Q: How can a helical minibinder grip a site where hydrophobic patches sit among acidic side chains? It must cover the former without stranding the charges of the latter. The target is a DUF952 domain-containing protein from Plantibacter.

Target sequence: MTKILHVAIVDDWEASRPFGEYEVSTRAVPFVDAGFVHATTADGLPEVLDRVYGSLQLPLLLIVLDAEELQAAGAEVTWEPAPRVLAPLPTAGPAVIAELPLERDATGAWQVPAALAGLTMG

Starting binder: PSPFEEVEALLRRLARDEPELERRIEEALRRFVSAIRNGESPEAIRDAGKELLRLLIIYRYIRYERRQ

Folding the sequences together gives this model.
């Protein structure tokens, strides 16, 4: 099973749950404007946290996704070379493996969650 | 351009459209309430709610950025 990662603003993910679909690409950019949901891998996550979210102080959530389950549900995944999901994300079900809160260190920098190591290298 | 630069460019474009955003949110809210009051289909109510949510996500983010 191939795991890919999406960094979500907690409030946006939670507000999406009643609709069953999360329609944000990255930060606040709508899926309809970007054409994809931005994703990354465990190796790429530190750069995404630093470059995309480094100045953002809103609560963040790491969504761990099963790429094969996304494709089985009709959501195409492409690799260029980073993963992109060409459909809104489901907010529940087998494609959503985990929702891991992100924490900042004492300097305010976002940390890779310790729990991720047990999930991704499989 | 890198995927990070593409996202940043899209965000800048959305921020330039912000002056009309409060009006668009008011319109989307009225549409959503109207769909509920009129007993429109669950699909129509859902679509109106999703449009309102999309605008609120942008608005919250732009206001956050301006406070930084």
């Amino acid at each position: 099973m191939t795991k890919i990662l999406h960094v979500a603003i907690v409030d946006d993910w939670e507000a999406s749950r009643p609709f069953g679909e999360y329609e944000v690409s990255t930060r606040a950019v709508p899926f309809v404007d970007a054409g994809f949901v931005h994703a990354t891998t465990a190796d790429g996550l530190p750069e995404v946290l630093d470059r995309v979210y480094g100045s953002l102080q809103l609560p963040l959530l790491l969504i761990v996704l099963d790429a094969e389950e996304l494709q089985a549900a009709g959501a195409e995944v492409t690799w260029e070379p980073a993963p992109r999901v060409l459909a809104p994300l489901p907010t529940a079900g087998p494609a959503v493996i985990a929702e891991l809160p992100l924490e900042r260190d004492a300097t305010g920098a976002w940390q890779v969650p310790a729990a991720l190591a047990g999930l991704t290298m499989g | 351009p890198s995927p990070f630069e593409e996202v940043e460019a899209l965000l800048r474009r959305l921020a330039r459209d912000e002056p009309e955003l409060e009006r668009r949110i008011e319109e989307a809210l009225r549409r959503f309430v109207s769909a509920i009051r009129n007993g429109e289909s669950p699909e129509a109510i859902r679509d109106a709610g999703k449009e309102l949510l999309r605008l609120l996500i942008i608005y919250r983010y732009i206001r956050y950025e301006r406070r930084q």

A: The binder's first helix lies against target Thr26, Arg27 and Val29. Its second runs from target Phe19 to Leu58, pairing basic side chains with acidic ones along the way. All structures and outcomes here are computational predictions, not laboratory measurements.

Q: What does L11M/L53Y do?

A: Predicted affinity decreases sharply. Binder Leu11, in the first helix, rests on target Arg27 and Val29, and Leu53, in the second, on target Ala15 and Phe19. The variant has no reliable pose. Tyrosine may be too bulky, but the edits cannot be separated.

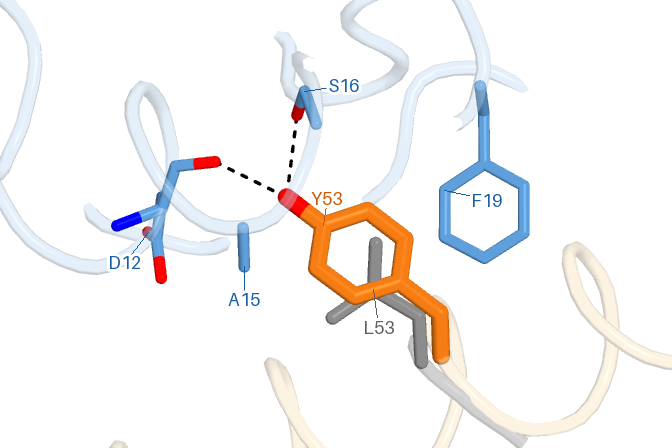
L53Y near target Ala15, Ser16 and Phe19, with the old side chain gray, the new one orange and target residues blue. Dashes in these pictures mark polar contacts in a single prediction; the description keeps to bonds found in a majority of the models.

Q: And K50H, on the second helix?

A: It is a far poorer predicted binder. Lys50 lies against target Phe19 and forms salt bridges with target Glu21 and Glu23. Histidine, shorter and mostly neutral, probably cannot do both jobs, and no dependable pose emerges.

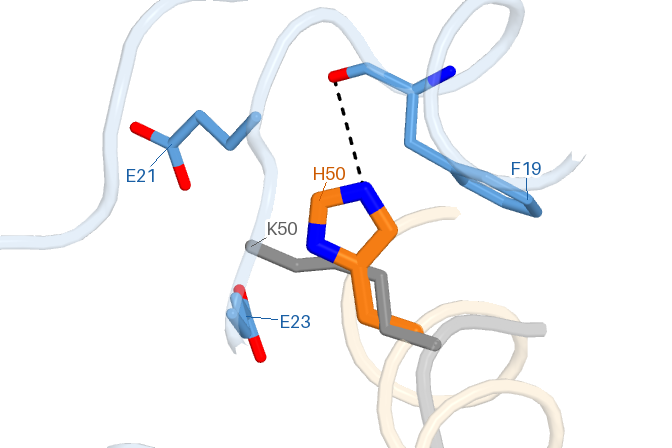
K50H beside target Phe19, Glu21 and Glu23.

Q: What about V7E/R46M?

A: This variant ranks higher and becomes the working design. Binder position 7, in the first helix, trades target Thr26 for Val29. In the second helix, Met46 still covers target Phe19 but lacks arginine's hydrogen bond to that backbone and its salt bridge to target Glu21. Binder Phe4 also shifts toward target Thr26 and His38. The gain may reflect this repacking, and neither edit can claim it alone.

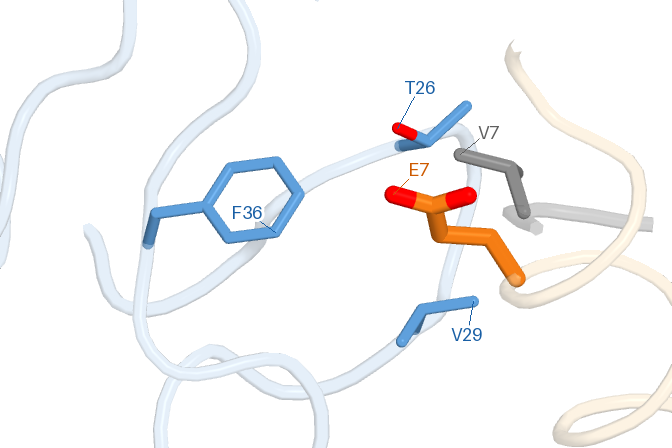
V7E with target Thr26, Val29 and Phe36.

Q: How does L53F/I57Y compare?

A: Predicted binding is greatly reduced, with no convincing pose. Binder Leu53 fits against target Ala15, Ser16 and Phe19, and Ile57, a turn along, against target Asp12, Val24 and Ala28. Two aromatic rings plausibly overfill this space.

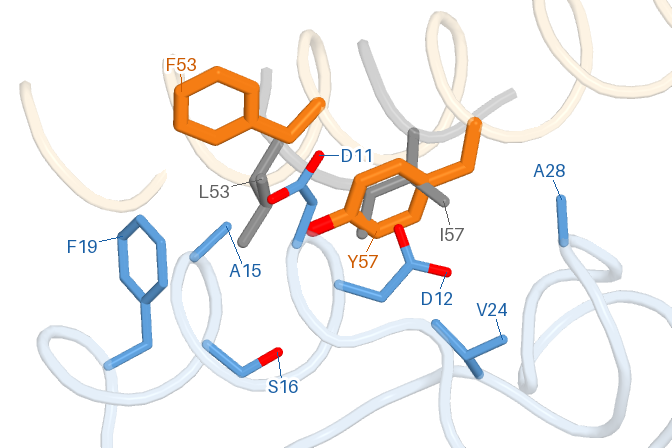
L53F/I57Y among target Asp12, Ala15, Phe19, Val24 and Ala28.

Q: What happens with E7Y?

A: It underperforms in silico. Binder Tyr7 keeps the contact with target Val29 and adds target Phe36, so the contacts do not explain the decline.

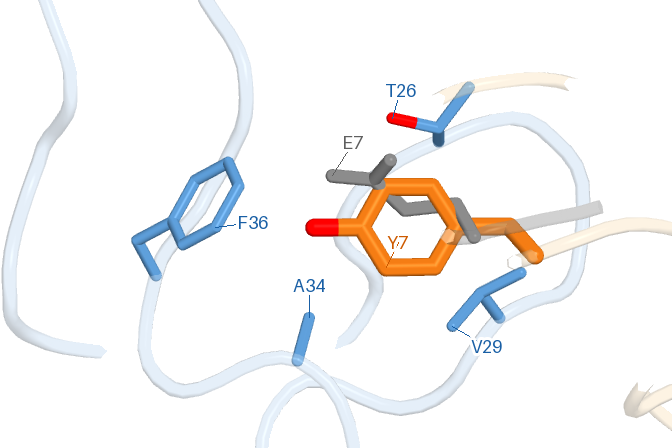
E7Y near target Val29 and Phe36.

Q: And M46R/R60F?

A: Predicted affinity falls steeply. Binder Arg46 regains its hydrogen bond to the target Phe19 backbone. Farther along that helix, however, Arg60's salt bridges to target Asp11 and Asp12 vanish, and Phe60 finds no lasting partner. The lost charge pairing is a likely cause, although reverting position 46 may contribute.

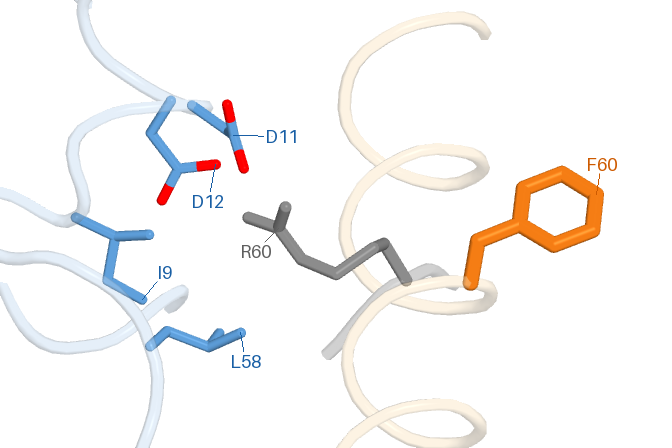
R60F near target Asp11, Asp12 and Leu58.

Q: What does L10E do in the first helix?

A: Predicted binding is essentially unchanged, and the edit is not kept. Binder Leu10 touches target Asp33, and glutamate puts a like charge close to it. Perhaps the spot is exposed enough for water to soften the repulsion.

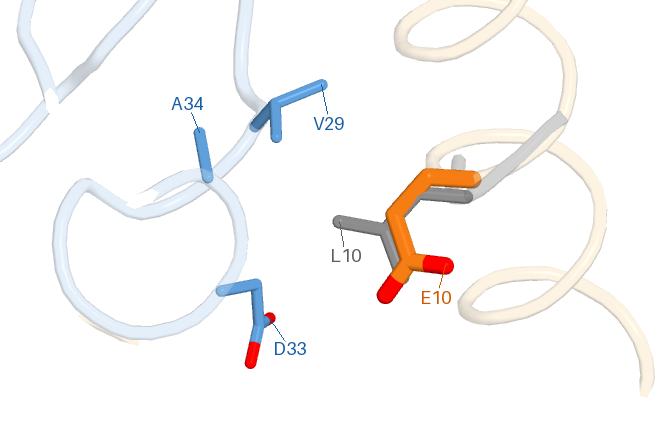
L10E beside target Val29, Asp33 and Ala34.

Q: How does E7A/L53F fare?

A: It ranks far lower and has no trustworthy pose. Alanine shortens the binder side chain lying on target Val29, while phenylalanine enlarges the one against target Ala15, Ser16 and Phe19. A ring at 53 again accompanies a steep drop, suggesting crowding without isolating it.

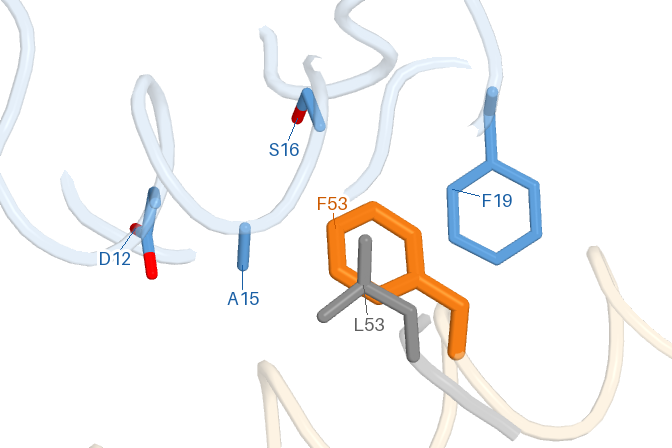
L53F with target Ala15, Ser16 and Phe19.

Q: What about G49L, in the second helix?

A: The result is a poorer predicted binder. Binder Gly49 only grazes target Phe19, whereas leucine packs against it, and binder Glu7 gains contacts with target Thr26 and Phe36. These additions leave the loss unexplained, though the larger side chain might disturb how the helix sits.

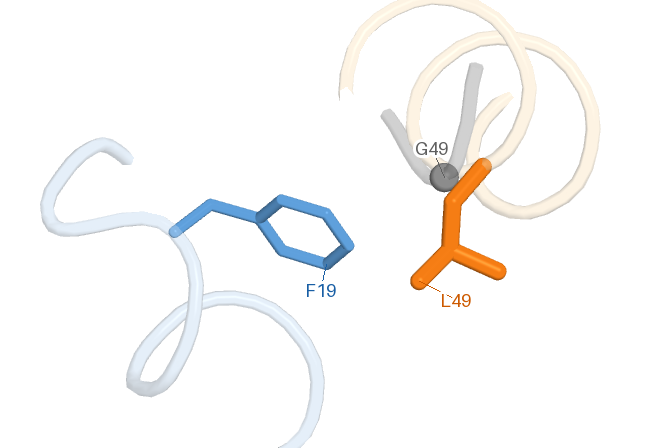
G49L next to target Phe19.

Q: And R54Y/I57H?

A: The pair underperforms badly in silico, giving no credible pose. Binder Arg54, in the second helix, leans on target Pro30, and Ile57 meets target Asp12, Val24 and Ala28. Stiff, polar rings may suit these places poorly, and either edit could be responsible.

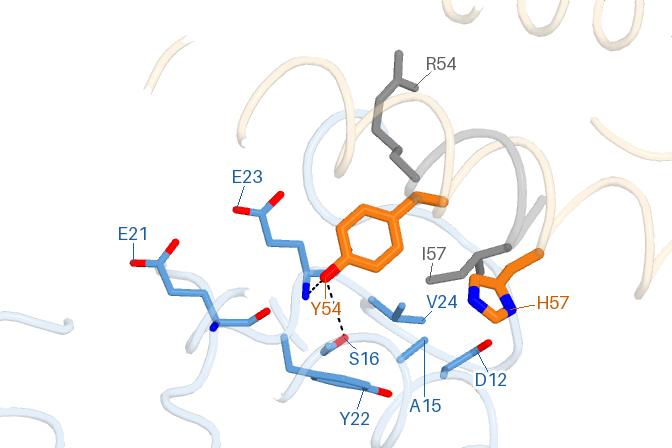
R54Y/I57H near target Asp12, Ser16, Glu23 and Val24.

Q: What comes of P1I/I58Y?

A: Predicted binding is much reduced. The binder's first residue makes no persistent target contact in either form. In the second helix, Ile58 sits on target Pro30, but Tyr58 merely brushes target Ala28, and the binder's N-terminal contacts rearrange. Losing the fit against proline seems the likelier cause.

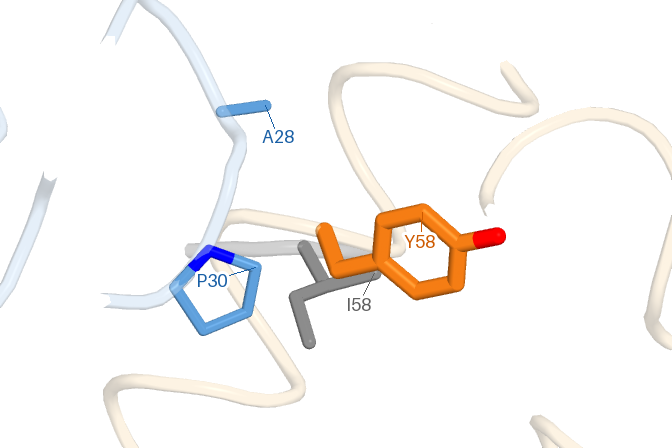
I58Y with target Ala28 and Pro30.

Q: How about E7A/Y61F?

A: It ranks about level, so the working design stands. Binder Ala7 meets target Asp33 and Ala34 instead of Val29. Late in the second helix, Phe61 loses tyrosine's hydrogen bond to target Arg27, keeps the packing on target Ile9, Arg27 and Ala28, and adds Leu56. The ring seems to matter more than its hydroxyl, though a new salt bridge from binder Arg54 to target Asp33 may compensate. Tolerance of alanine here also points toward L53F as the trouble in E7A/L53F.

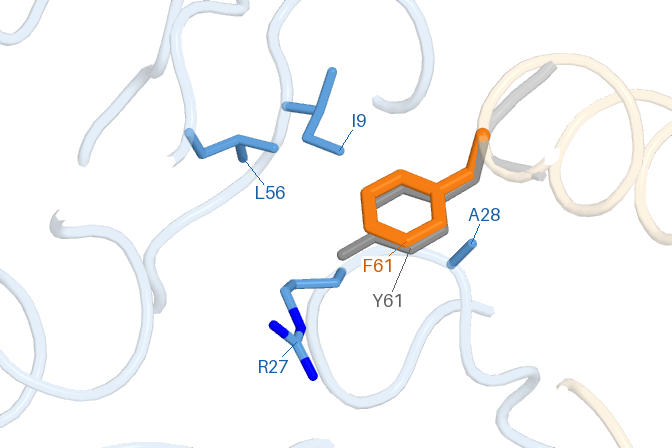
Y61F among target Ile9, Arg27, Ala28 and Leu56.

Q: What does R60E/Y64L do?

A: Predicted affinity drops heavily, and the pose becomes uncertain. Binder Glu60 would face target Asp11 and Asp12 with their own charge. Near the helix end, leucine would replace Tyr64, which covers target Leu56 and Leu58 and hydrogen-bonds to the target Gln57 backbone. Both changes could hurt.

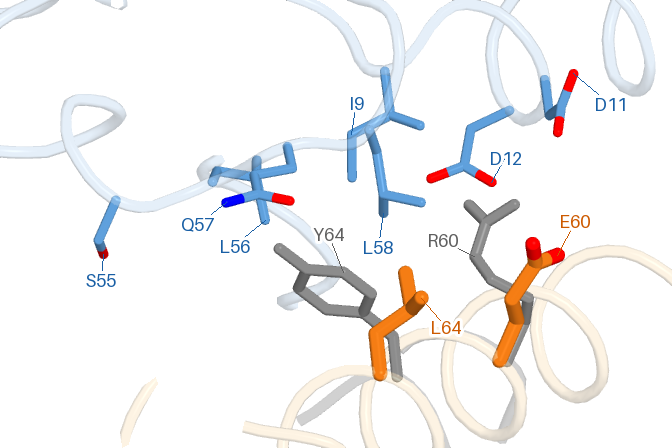
R60E/Y64L, laid onto the earlier design's pose, near target Asp11, Asp12, Leu56, Gln57 and Leu58.

Q: And E8D, in the first helix?

A: It is a better predicted binder and takes over as the working design. Binder Glu8 hardly reaches target Arg27, while Asp8 forms a salt bridge with it. The charge is the same, so the shorter side chain probably positions it better.

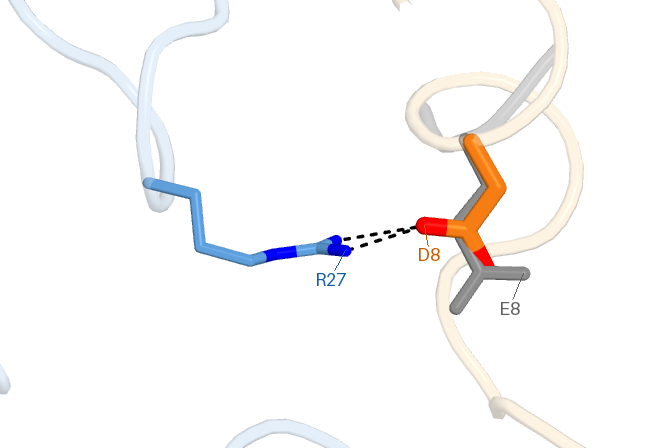
E8D beside target Arg27.

Q: What about P3Q/G49L?

A: This variant ranks lower. In the binder's N-terminal loop, Pro3 rests on target Arg51 and Val52, whereas Gln3 meets target Phe36 and hydrogen-bonds to target Arg84. Binder Leu49 again contacts target Phe19. Since G49L is unfavorable alone, the effect of P3Q remains unclear.

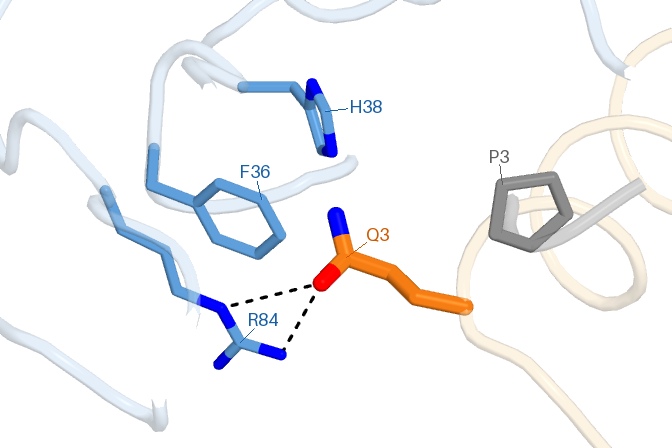
P3Q near target Phe36, His38 and Arg84, with the old binder laid onto the new pose.

Q: How does I57K fare?

A: Predicted binding is strongly reduced. Binder Lys57 keeps target Asp12 and Val24, and gains a hydrogen bond to target Ser16 and a salt bridge to Glu23. But it leaves target Ala28, and binder Phe4, Glu7 and Leu10 each lose a contact. The polar links apparently cannot replace isoleucine's compact hydrophobic fit.

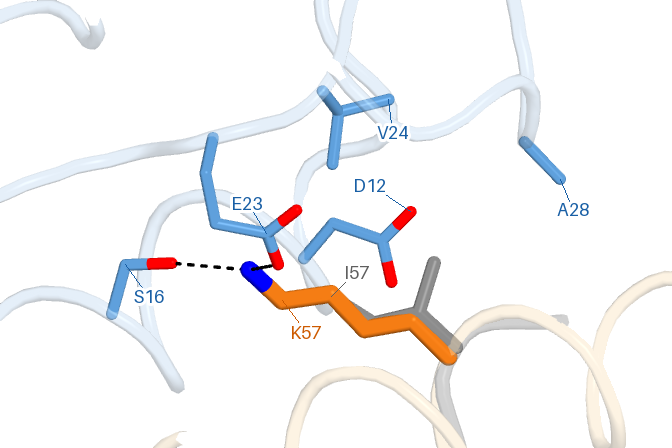
I57K among target Asp12, Ser16, Glu23, Val24 and Ala28.

Q: And F4Y/L14Y?

A: It outperforms the working design in silico, and both edits are kept. Binder Tyr4, in the N-terminal loop, retains target Thr26, His38 and Val52 and adds Val48. In the first helix, Leu14 has no stable contact by this stage, while Tyr14 lies on target Pro30 and hydrogen-bonds to target Asp33, which binder Leu10 no longer touches. Either tyrosine could supply the gain.

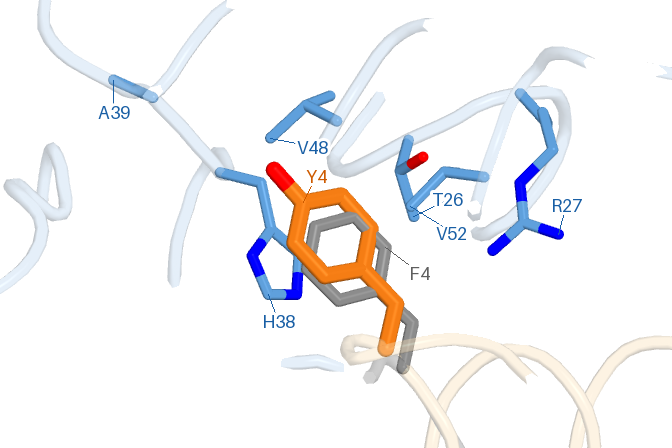
F4Y with target Thr26, His38, Val48 and Val52.

Q: Which design is best overall?

A: The one carrying F4Y/V7E/E8D/L14Y/R46M. It is a far better predicted binder than the start, with a confidently modelled interface.

Final binder: PSPYEEEDALLRRYARDEPELERRIEEALRRFVSAIRNGESPEAIMDAGKELLRLLIIYRYIRYERRQ

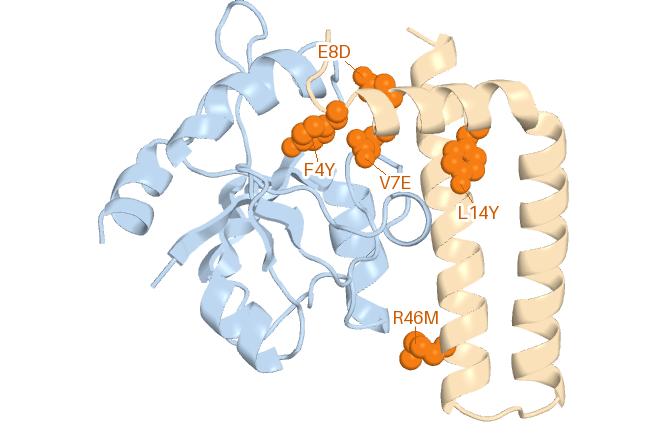
The whole final complex, with the target pale blue, the binder pale orange and side chains that differ from the start as orange spheres.

Q: What does this target want from a binder?

A: The predictions favor a second helix that combines compact hydrophobic side chains with well-placed positive charges. Binder Leu53, Ile57 and Ile58 cover target Phe19, Val24 and Pro30, respectively. Lys50 pairs with target Glu21 and Glu23, and Arg60 with target Asp11 and Asp12. Aromatic rings at binder positions 61 and 64 cover the patch formed by target Ile9, Leu56 and Leu58.

The gains come around this core: binder Asp8 facing target Arg27, the Tyr4 and Tyr14 pair, and Glu7 together with Met46. The predictions argue against histidine at 50, lysine at 57, leucine at 49 and tyrosine at 7. Rings at 53, 54, 57 or 58 and loss of the positive charge at 60 also look unfavorable, though that evidence comes from paired edits.